Scientist: The target is a glycosyltransferase 2-like domain-containing protein from Chloroflexota, possibly just one domain of it. Its sequence: MGEAEAYNLALKQSRGQYILLLDSNNEVTGDIFTPLAKTLADKDIGITGSHGMTTEDLRHFEESATPQVDAIVGSCLAFRRALLRQVGLFDEQYRSSYYMDIDFNFAVRDAGFEVVVTPDLPLSQHAPQPDTSLSDSTRAEQQRLNKRNFYRFLEKWGSREDLLSDIDEDADEDNRDNEEDEDNEAE
The binder is a 66-residue minibinder. Its starting sequence: SPPEVKITVDGDAKGIVIDFDYDEEKKSWLARLYLIGDEYVEKKATFRITYKDGKEPVIEEIKPEE

Folding the sequences together gives this model.
């Protein structure tokens, strides 16, 4: 059973309004539910979490220091369960976790939603423990699956630079604030 | 330091899926946890968690009917 398939089995059994995915390197140390739900109250937001990544070329992803990102990392990733009706489940062709989370982010972005980091979530991140028990053949199989996942992501999304965050707002935002707008609630 | 709700992954599990809902009547979160492993998905537990200002949260495990 592949990793996406395993997560999908859990999602199919889920009942709550919200879904949170956590990996084994994270420990929740306080009320994580309230801040996640607060972020997800904005219906334009499809995914939130503790960490994000940006990319310029859909091939290289780097961690971002800002809340506005191209993808939320699957190590702590949350969304409204109802989103699955619009976007579907994880793509089960991803047999390992590599790019599985990023693929889901882009499916959500393609559906017209934003993804955003929720700052200051009550998490303690433990250093990943190296798995020194993995055999060379197991390690090679993981690399093969990861390479297959990367090429699947490129096949689906590699030409979709239109889905990336556009951060040329510095001129447009000021323009909106400066216009003769009778509604003073904007900005 | 203040008391905390701790959620962590034990054993050979890869991660957790948590579904959660706010219960307006009880003013608390209802959370269901599902462990994700190599060959399995296991519903681990259901919790009710009540956060109180300046106090330790009240955590109640909801057990299945026997």
């Amino acid at each position: 059973m592949g990793e996406a398939e395993a997560y999908n089995l859990a999602l199919k059994q889920s009942r709550g309004q919200y879904i949170l995915l956590l990996d084994s390197n994270n420990e929740v140390t306080g009320d994580i539910f309230t801040p996640l739900a607060k972020t997800l109250a904005d219906k334009d937001i499809g995914i939130t979490g503790s960490h994000g990544m940006t990319t310029e070329d859909l091939r290289h992803f780097e961690e971002s220091a800002t809340p506005q990102v191209d993808a939320i990392v699957g190590s702590c990733l949350a969304f409204r369960r109802a989103l699955l009706r619009q976007v579907g489940l994880f793509d089960e062709q991803y047999r390992s976790s590599y790019y599985m989370d990023i693929d889901f982010n882009f499916a959500v972005r393609d559906a017209g939603f934003e993804v955003v980091v929720t700052p200051d979530l009550p998490l303690s991140q433990h250093a990943p423990q190296p798995d020194t028990s993995l055999s060379d053949s197991t390690r090679a199989e993981q690399q093969r699956l990861n390479k297959r996942n990367f090429y699947r992501f490129l096949e689906k999304w590699g030409s979709r630079e239109d889905l990336l965050s556009d951060i040329d707002e510095d001129a447009d935002e000021d323009n909106r604030d400066n216009e003769e707008d009778e509604d003073n609630e904007a900005e | 330091s203040p008391p905390e709700v701790k959620i962590t992954v034990d054993g050979d599990a890869k991660g957790i899926v948590i579904d959660f809902d706010y219960d307006e009547e009880k003013k608390s979160w209802l959370a269901r946890l599902y462990l994700i492993g190599d060959e399995y998905v296991e519903k681990k537990a259901t919790f009710r968690i009540t956060y109180k200002d300046g106090k330790e949260p009240v955590i109640e495990e909801i057990k299945p009917e026997e």
Where on the target does it sit?

Colleague: Along an exposed target strand, roughly Gln17 to Asp23, and the two helices beside it. The binder's first strand, residues 14 to 20, pairs with that strand backbone to backbone. The binder's Val17, Tyr34, Ile36 and Val41 lie against the first target helix, around Ala6 to Gln13. Its Phe20 and Trp29 cover Phe33 and neighbours on the second. At one edge, the binder's Lys6 forms a salt bridge with the target's Glu27. All of this is computed: a model predicts the complexes and judges binding from them, and nothing here is measured.

Scientist: Step one makes three changes to the binder: glutamate 4 to aspartate, isoleucine 18 to tryptophan, and aspartate 19 to leucine. What happens?

Colleague: Predicted binding is about the same, so the working design stays as it is. Asp19 touches the target's Ser14, Arg15 and Gly16, and its side chain hydrogen-bonds to the backbone of the last two. Leu19 loses those bonds and rests on Ser14 and Ile19 instead. Trp18 keeps Ile18's backbone pairing with Leu20 and its contact with Phe33, while Asp4 loses Glu4's touch on Thr29. Perhaps leucine's apolar contacts offset the lost polar ones.

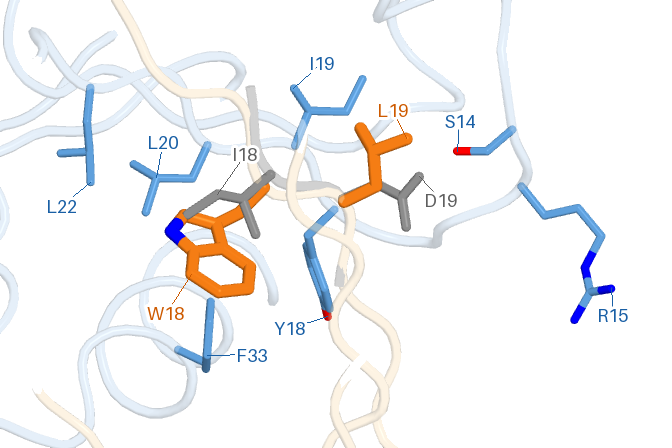
Close-up of aspartate 19 to leucine and isoleucine 18 to tryptophan, with the old side chains in gray, the new ones in orange and the target's Ser14, Arg15, Tyr18, Ile19, Leu20, Leu22 and Phe33 in blue. Dashes in these pictures mark polar contacts in a single prediction; the text follows the consensus of the predictions, so the two can differ.

Scientist: Step two changes glutamate 4 to alanine, isoleucine 18 to methionine, and phenylalanine 20 to tyrosine. How does that compare?

Colleague: There is no real difference in predicted binding, and none of the three is kept. Phe20 sits against the target's Tyr18, Leu20, Phe33 and Leu36. Tyr20 holds Tyr18 and Phe33 but loses the two leucines. Met18 keeps all of Ile18's contacts, and Ala4 makes only slight contact near Thr29. A plausible reading is that tyrosine, still a large aromatic, does much of phenylalanine's job.

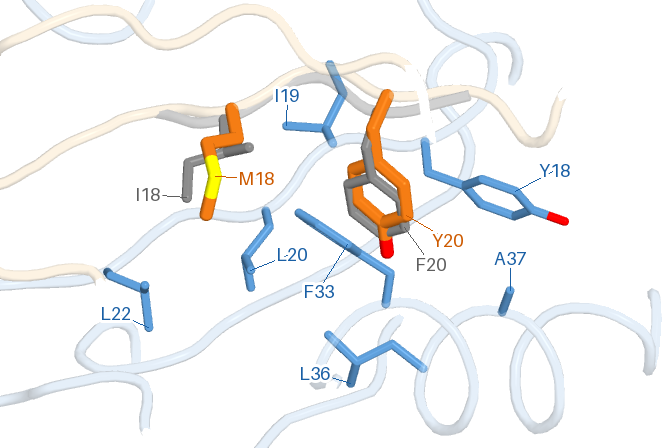
Close-up of phenylalanine 20 to tyrosine and isoleucine 18 to methionine, with the target's Tyr18, Ile19, Leu20, Leu22, Phe33, Leu36 and Ala37.

Scientist: In step three, phenylalanine 20 becomes glutamate, tryptophan 29 becomes arginine, and tyrosine 34 becomes lysine. And the outcome?

Colleague: Predicted binding is weaker, and the working design is unchanged. Glu20 keeps its backbone pairing but, of Phe20's side-chain contacts, only Phe33. Trp29 covers Tyr18, Phe33, Thr34 and Ala37; Arg29 keeps Phe33 and a hydrogen bond to Thr34. Lys34 loses Tyr34's bond to the backbone of Gln13. The likely cost is swapping aromatic surface for charge, though the step can't say which position matters most.

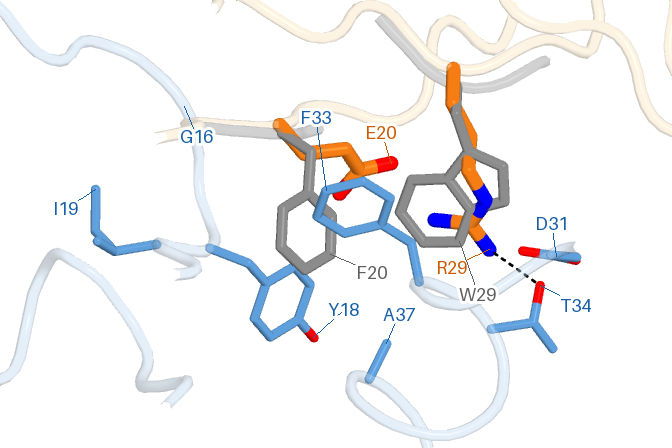
Close-up of phenylalanine 20 to glutamate and tryptophan 29 to arginine, with the target's Gly16, Tyr18, Ile19, Asp31, Phe33, Thr34 and Ala37.

Scientist: Step four takes isoleucine 18 to leucine, tryptophan 29 to methionine, and tyrosine 51 to phenylalanine. Where does it land?

Colleague: Much weaker in predicted binding, so it is dropped. Met29 touches only Phe33, losing Tyr18, Ala37 and both the contact and the hydrogen bond with Thr34. Leu18 loses Phe33, and Phe51 keeps Asp31 but not Gly30. The unchanged Phe20 also loses Leu20 and Leu36. Methionine covers less surface than tryptophan, which may be part of the problem, but the three changes aren't separated.

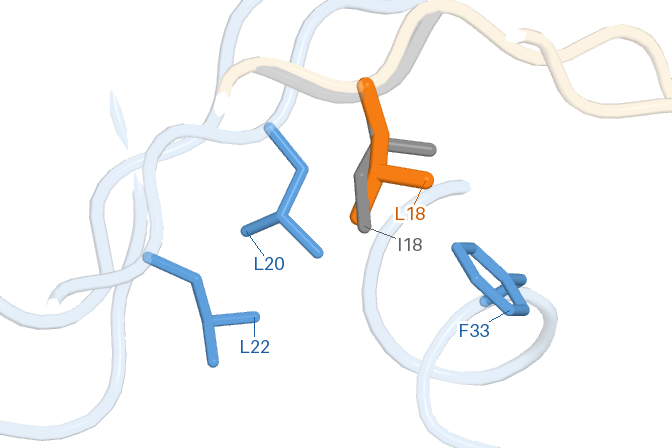
Close-up of isoleucine 18 to leucine, with the target's Leu20, Leu22 and Phe33.

Scientist: Step five tries phenylalanine 20 to tyrosine again, now with glycine 37 to tryptophan and valine 41 to arginine. Does the company matter?

Colleague: This time predicted binding is weaker, and the working design stands. Tyr20 keeps most of its contacts, losing Leu36 and gaining Ile19. Val41 nestles among the target's Ala6, Leu9 and Ala10, whereas Arg41 has no lasting contact at all. Trp37 finds none either. Arginine's charge probably suits that apolar patch poorly, though tryptophan 37 could share the blame.

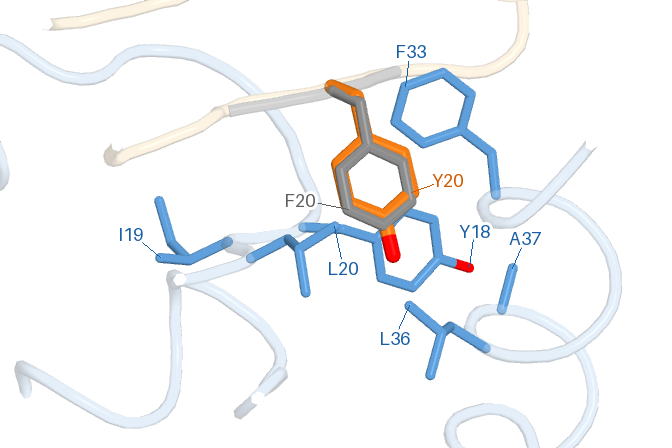
Close-up of phenylalanine 20 to tyrosine, with the target's Tyr18, Ile19, Leu20, Phe33, Leu36 and Ala37.

Scientist: Step six changes glycine 15 to alanine, aspartate 21 to glutamate, and tyrosine 34 to tryptophan. What does the model say?

Colleague: Predicted binding is stronger, and all three changes enter the working design. Ala15 settles on the target's Tyr7, which Gly15 only grazes. Glu21 keeps Gly16, adds Gln17 and hydrogen-bonds to Gln17's backbone. Trp34 holds Ala10, Gln13 and Ser14, with its hydrogen bond now to Gln13's side chain. Each new side chain is a little larger, and the extra contact may help, but the gain belongs to the set.

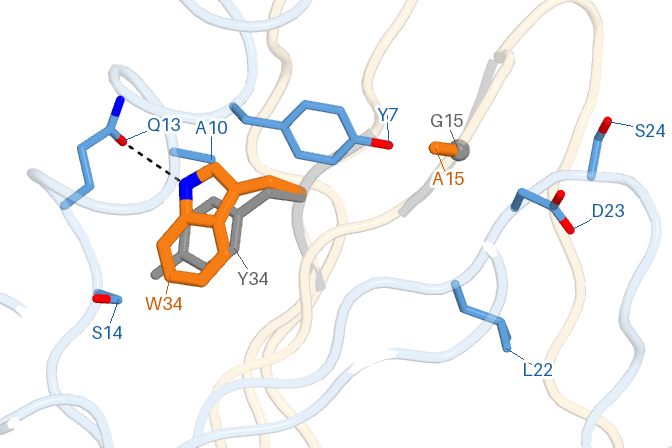
Close-up of tyrosine 34 to tryptophan and glycine 15 to alanine, with the target's Tyr7, Ala10, Gln13, Ser14, Leu22, Asp23 and Ser24.

Scientist: From that design, step seven changes lysine 6 to arginine, phenylalanine 20 to glutamate, and tyrosine 51 to tryptophan. Better or worse?

Colleague: Weaker, by prediction, and nothing is carried forward. Arg6 preserves the salt bridge with Glu27, and Trp51 still meets Gly30 and Asp31. Glu20 keeps Tyr18 and Phe33 but loses Leu20 and Leu36, and Trp34 loses its bond to Gln13. A charge among apolar side chains is the likeliest burden, as in step three, but again it isn't tested alone.

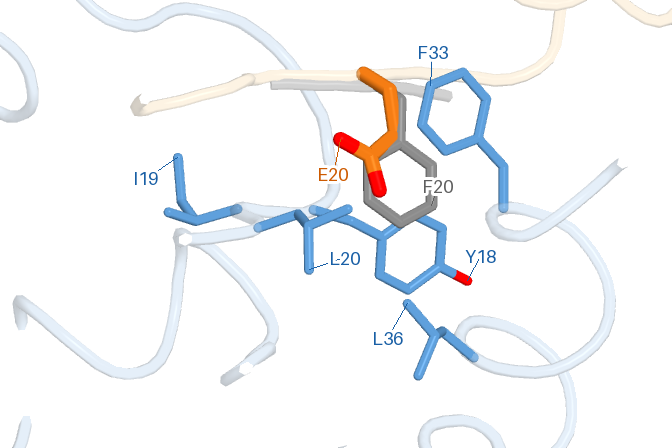
Close-up of phenylalanine 20 to glutamate, with the target's Tyr18, Ile19, Leu20, Phe33 and Leu36.

Scientist: Step eight has valine 5 to leucine, isoleucine 18 to leucine, and glutamate 39 to aspartate. Any movement?

Colleague: Hardly any: predicted binding is about the same, and the working design stays. Leu5 reaches Phe33, where Val5 only brushes Val28 to Gly30. Leu18 keeps Phe33 but gives up its side-chain contact with Leu20. Asp39, like Glu39, only skims Met1. These are swaps between similar side chains, which may be why so little shifts.

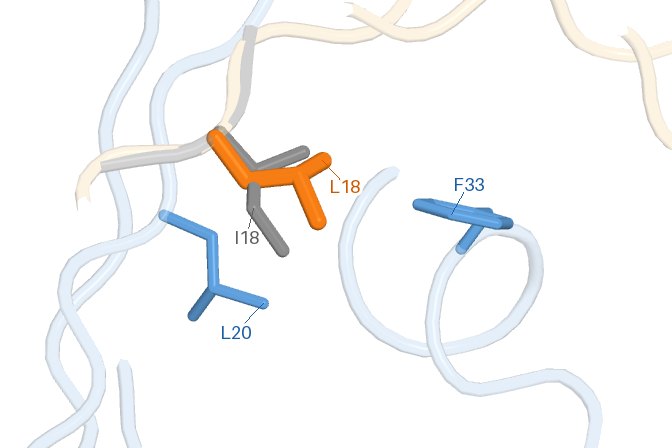
Close-up of isoleucine 18 to leucine, with the target's Leu20 and Phe33.

Scientist: Step nine takes the new alanine 15 to tyrosine, phenylalanine 20 to leucine, and tyrosine 51 to serine. How does it fare?

Colleague: Predicted binding is much weaker, and all three are discarded. Tyr15 gains contacts with Glu3 and Asp23 and hydrogen bonds to Glu3 and Ser97, yet the binder's Ile7 loses its backbone pairing with Val28. Leu20 loses Leu20 and Leu36 of the target, and Ser51 keeps Asp31 but not Gly30. New contacts evidently don't guarantee a gain; the bulk at 15 may disturb the fit nearby, though the other two changes could weigh as much.

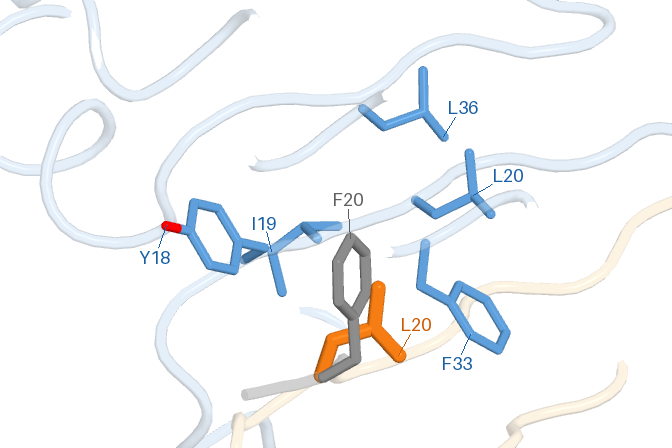
Close-up of phenylalanine 20 to leucine, with the target's Tyr18, Ile19, Leu20, Phe33 and Leu36.

Scientist: Step ten changes glutamate 21 back to aspartate, tyrosine 51 to phenylalanine, and proline 57 to alanine. What follows?

Colleague: Predicted binding is weaker, so the working design holds. Asp21 loses its contact with Gln17 but still bonds to that residue's backbone. Phe51 keeps Gly30 and Asp31 and adds Phe33. Residue 57 has no lasting contact before or after. The contacts don't explain the drop.

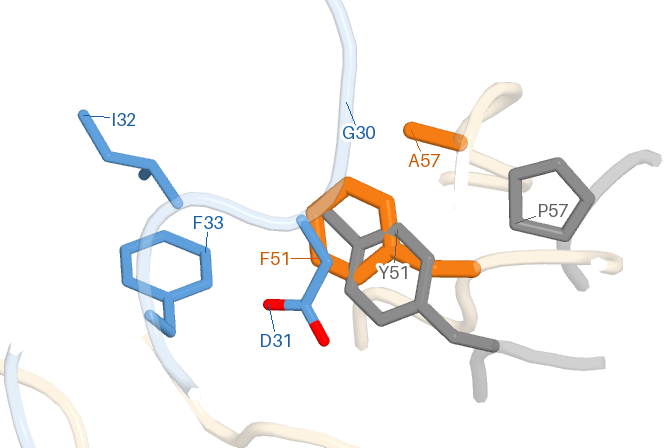
Close-up of tyrosine 51 to phenylalanine and proline 57 to alanine, with the target's Gly30, Asp31, Ile32 and Phe33.

Scientist: Step eleven swaps valine 5 for glutamate, lysine 6 for histidine, and lysine 14 for glutamate. Does the altered charge matter?

Colleague: Not noticeably: predicted binding is about level, and the working design remains. His6 replaces the salt bridge with a hydrogen bond to Glu27 and also touches Thr29. Glu5 loses Val5's slight contacts. Glu14 lies near the target's Glu3, a like charge, but keeps its backbone pairing with Ser24. That preserved pairing may help explain the tolerance at 14.

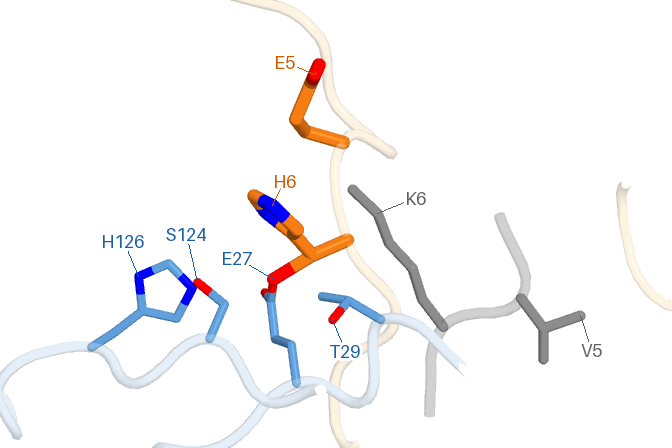
Close-up of lysine 6 to histidine and valine 5 to glutamate, the old binder laid onto the new pose, with the target's Glu27, Thr29, Ser124 and His126.

Scientist: Step twelve makes lysine 6 tyrosine, alanine 13 serine, and alanine 31 phenylalanine. And now?

Colleague: Predicted binding again stays about where it was, and no change is adopted. Tyr6 gives up the salt bridge but touches Glu27 and Thr29. Phe31 gains firm contact with Phe33, which Ala31 only grazes, and Ser13 is as marginal beside Ser24 as Ala13. Perhaps the added aromatic contact makes up for the lost charge pair.

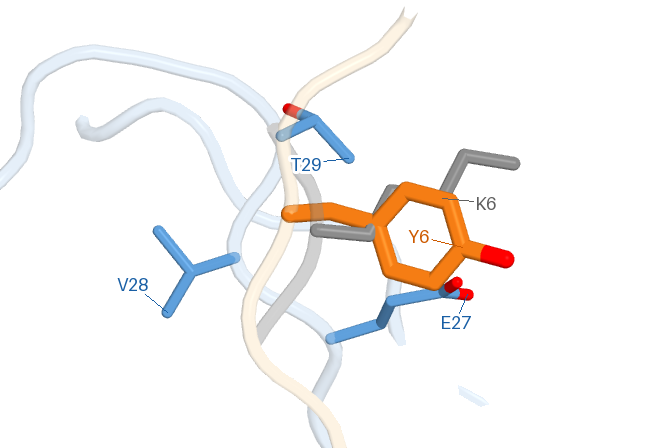
Close-up of lysine 6 to tyrosine, with the target's Glu27, Val28 and Thr29.

Scientist: Step thirteen changes lysine 6 to alanine, glutamate 21 to aspartate, and tyrosine 40 to phenylalanine. Does losing the lysine outright hurt?

Colleague: Not visibly. Predicted binding is about the same, and the working design is kept. Ala6 has no lasting contact, so both the salt bridge and the touch on Glu27 vanish. Asp21 loses Gln17's side of the contact but keeps the bond to its backbone, and Phe40 only skims Met1, as Tyr40 does. The salt bridge may therefore be worth little in this model.

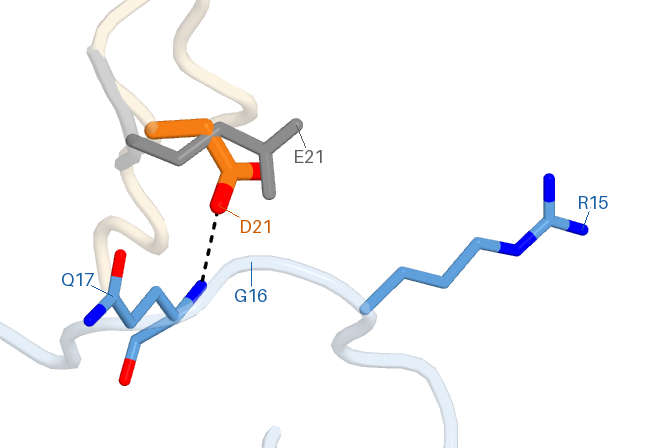
Close-up of glutamate 21 to aspartate, with the target's Arg15, Gly16 and Gln17.

Scientist: Step fourteen combines valine 5 to leucine, isoleucine 16 to leucine, and tyrosine 51 to phenylalanine. What is the result?

Colleague: Stronger predicted binding, and all three changes join the working design. Leu5 now pairs with Gly30 through its backbone and touches it. Phe51 trades Gly30 for Phe33 and keeps Asp31. Leu16 retains the backbone pairing with Leu22 but loses the side-chain contact. Phenylalanine, without tyrosine's hydroxyl, may suit Phe33 better, yet the same change sits in two weaker sets, so the combination gets the credit.

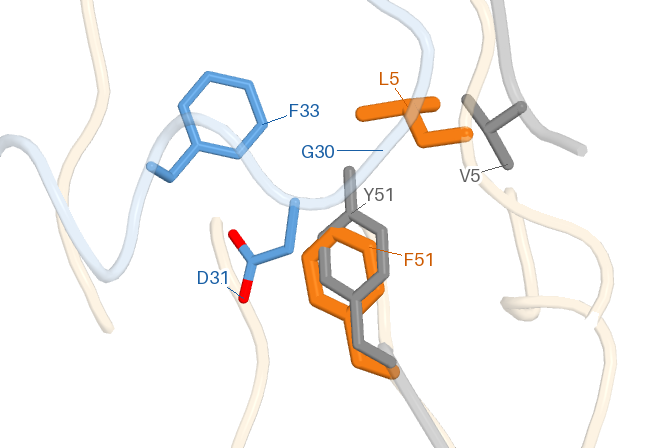
Close-up of tyrosine 51 to phenylalanine and valine 5 to leucine, with the target's Gly30, Asp31 and Phe33.

Scientist: Step fifteen turns glutamate 39 to aspartate, valine 41 to alanine, and lysine 52 to valine. Is there a shift?

Colleague: Nothing clear: predicted binding is about the same, and the working design stays put. Ala41 keeps Ala6 but loses Met1, Leu9 and Ala10. Asp39 loses Glu39's hydrogen bond to Met1's backbone, and residue 52 touches nothing lasting either way. Alanine is smaller but still apolar, which may be why the model tolerates it.

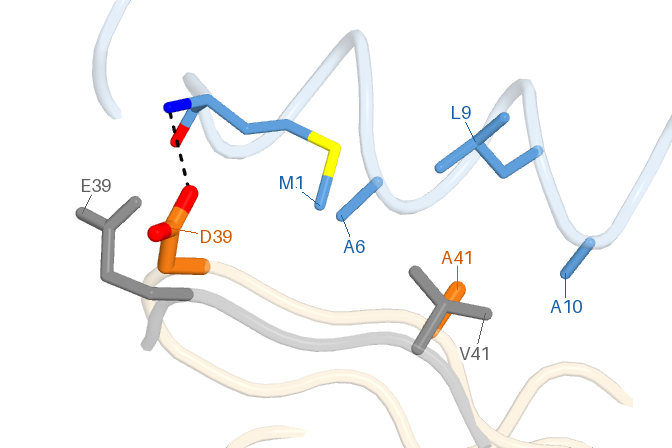
Close-up of valine 41 to alanine and glutamate 39 to aspartate, with the target's Met1, Ala6, Leu9 and Ala10.

Scientist: Which design comes out best overall?

Colleague: The one from step fourteen, with predicted binding much stronger than the start's. It carries six changes: leucine 5, alanine 15, leucine 16, glutamate 21, tryptophan 34 and phenylalanine 51. Its sequence: SPPELKITVDGDAKALVIDFEYDEEKKSWLARLWLIGDEYVEKKATFRITFKDGKEPVIEEIKPEE

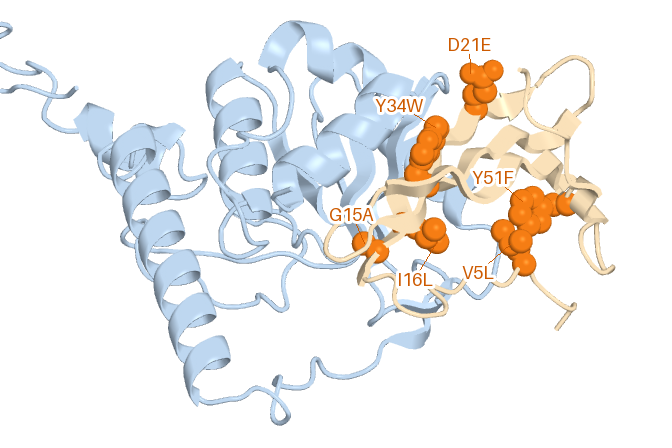
The whole final complex, with the target in pale blue, the binder in pale orange and the side chains that differ from the start as orange spheres.

Scientist: So what does this target want from a binder?

Colleague: The predictions favor a strand that pairs with the target's exposed strand, flanked by apolar and aromatic side chains. Position 20 looks best as phenylalanine: tyrosine gives mixed results, while glutamate and leucine appear only in weaker sets. Position 29 favors tryptophan, with arginine and methionine both in losing company. At 34, a large aromatic that can also hydrogen-bond to Gln13 looks suitable; lysine appears in a weaker set.

Small alanine at 15 belongs to a stronger set, and tyrosine there to a much weaker one. Position 41 favors something apolar, since alanine is tolerated and arginine comes with a loss. Position 18 accepts several apolar side chains, though leucine also appears in one much weaker set. Position 6 is permissive: histidine, tyrosine and alanine all leave the prediction level. Phenylalanine at 51 depends on its partners, so it is no general rule.

What to avoid, then, is charge against the apolar patches, and judging a change by its contact tally alone. Most of these lessons come from changes made together, and whether any of these designs binds in reality remains unknown.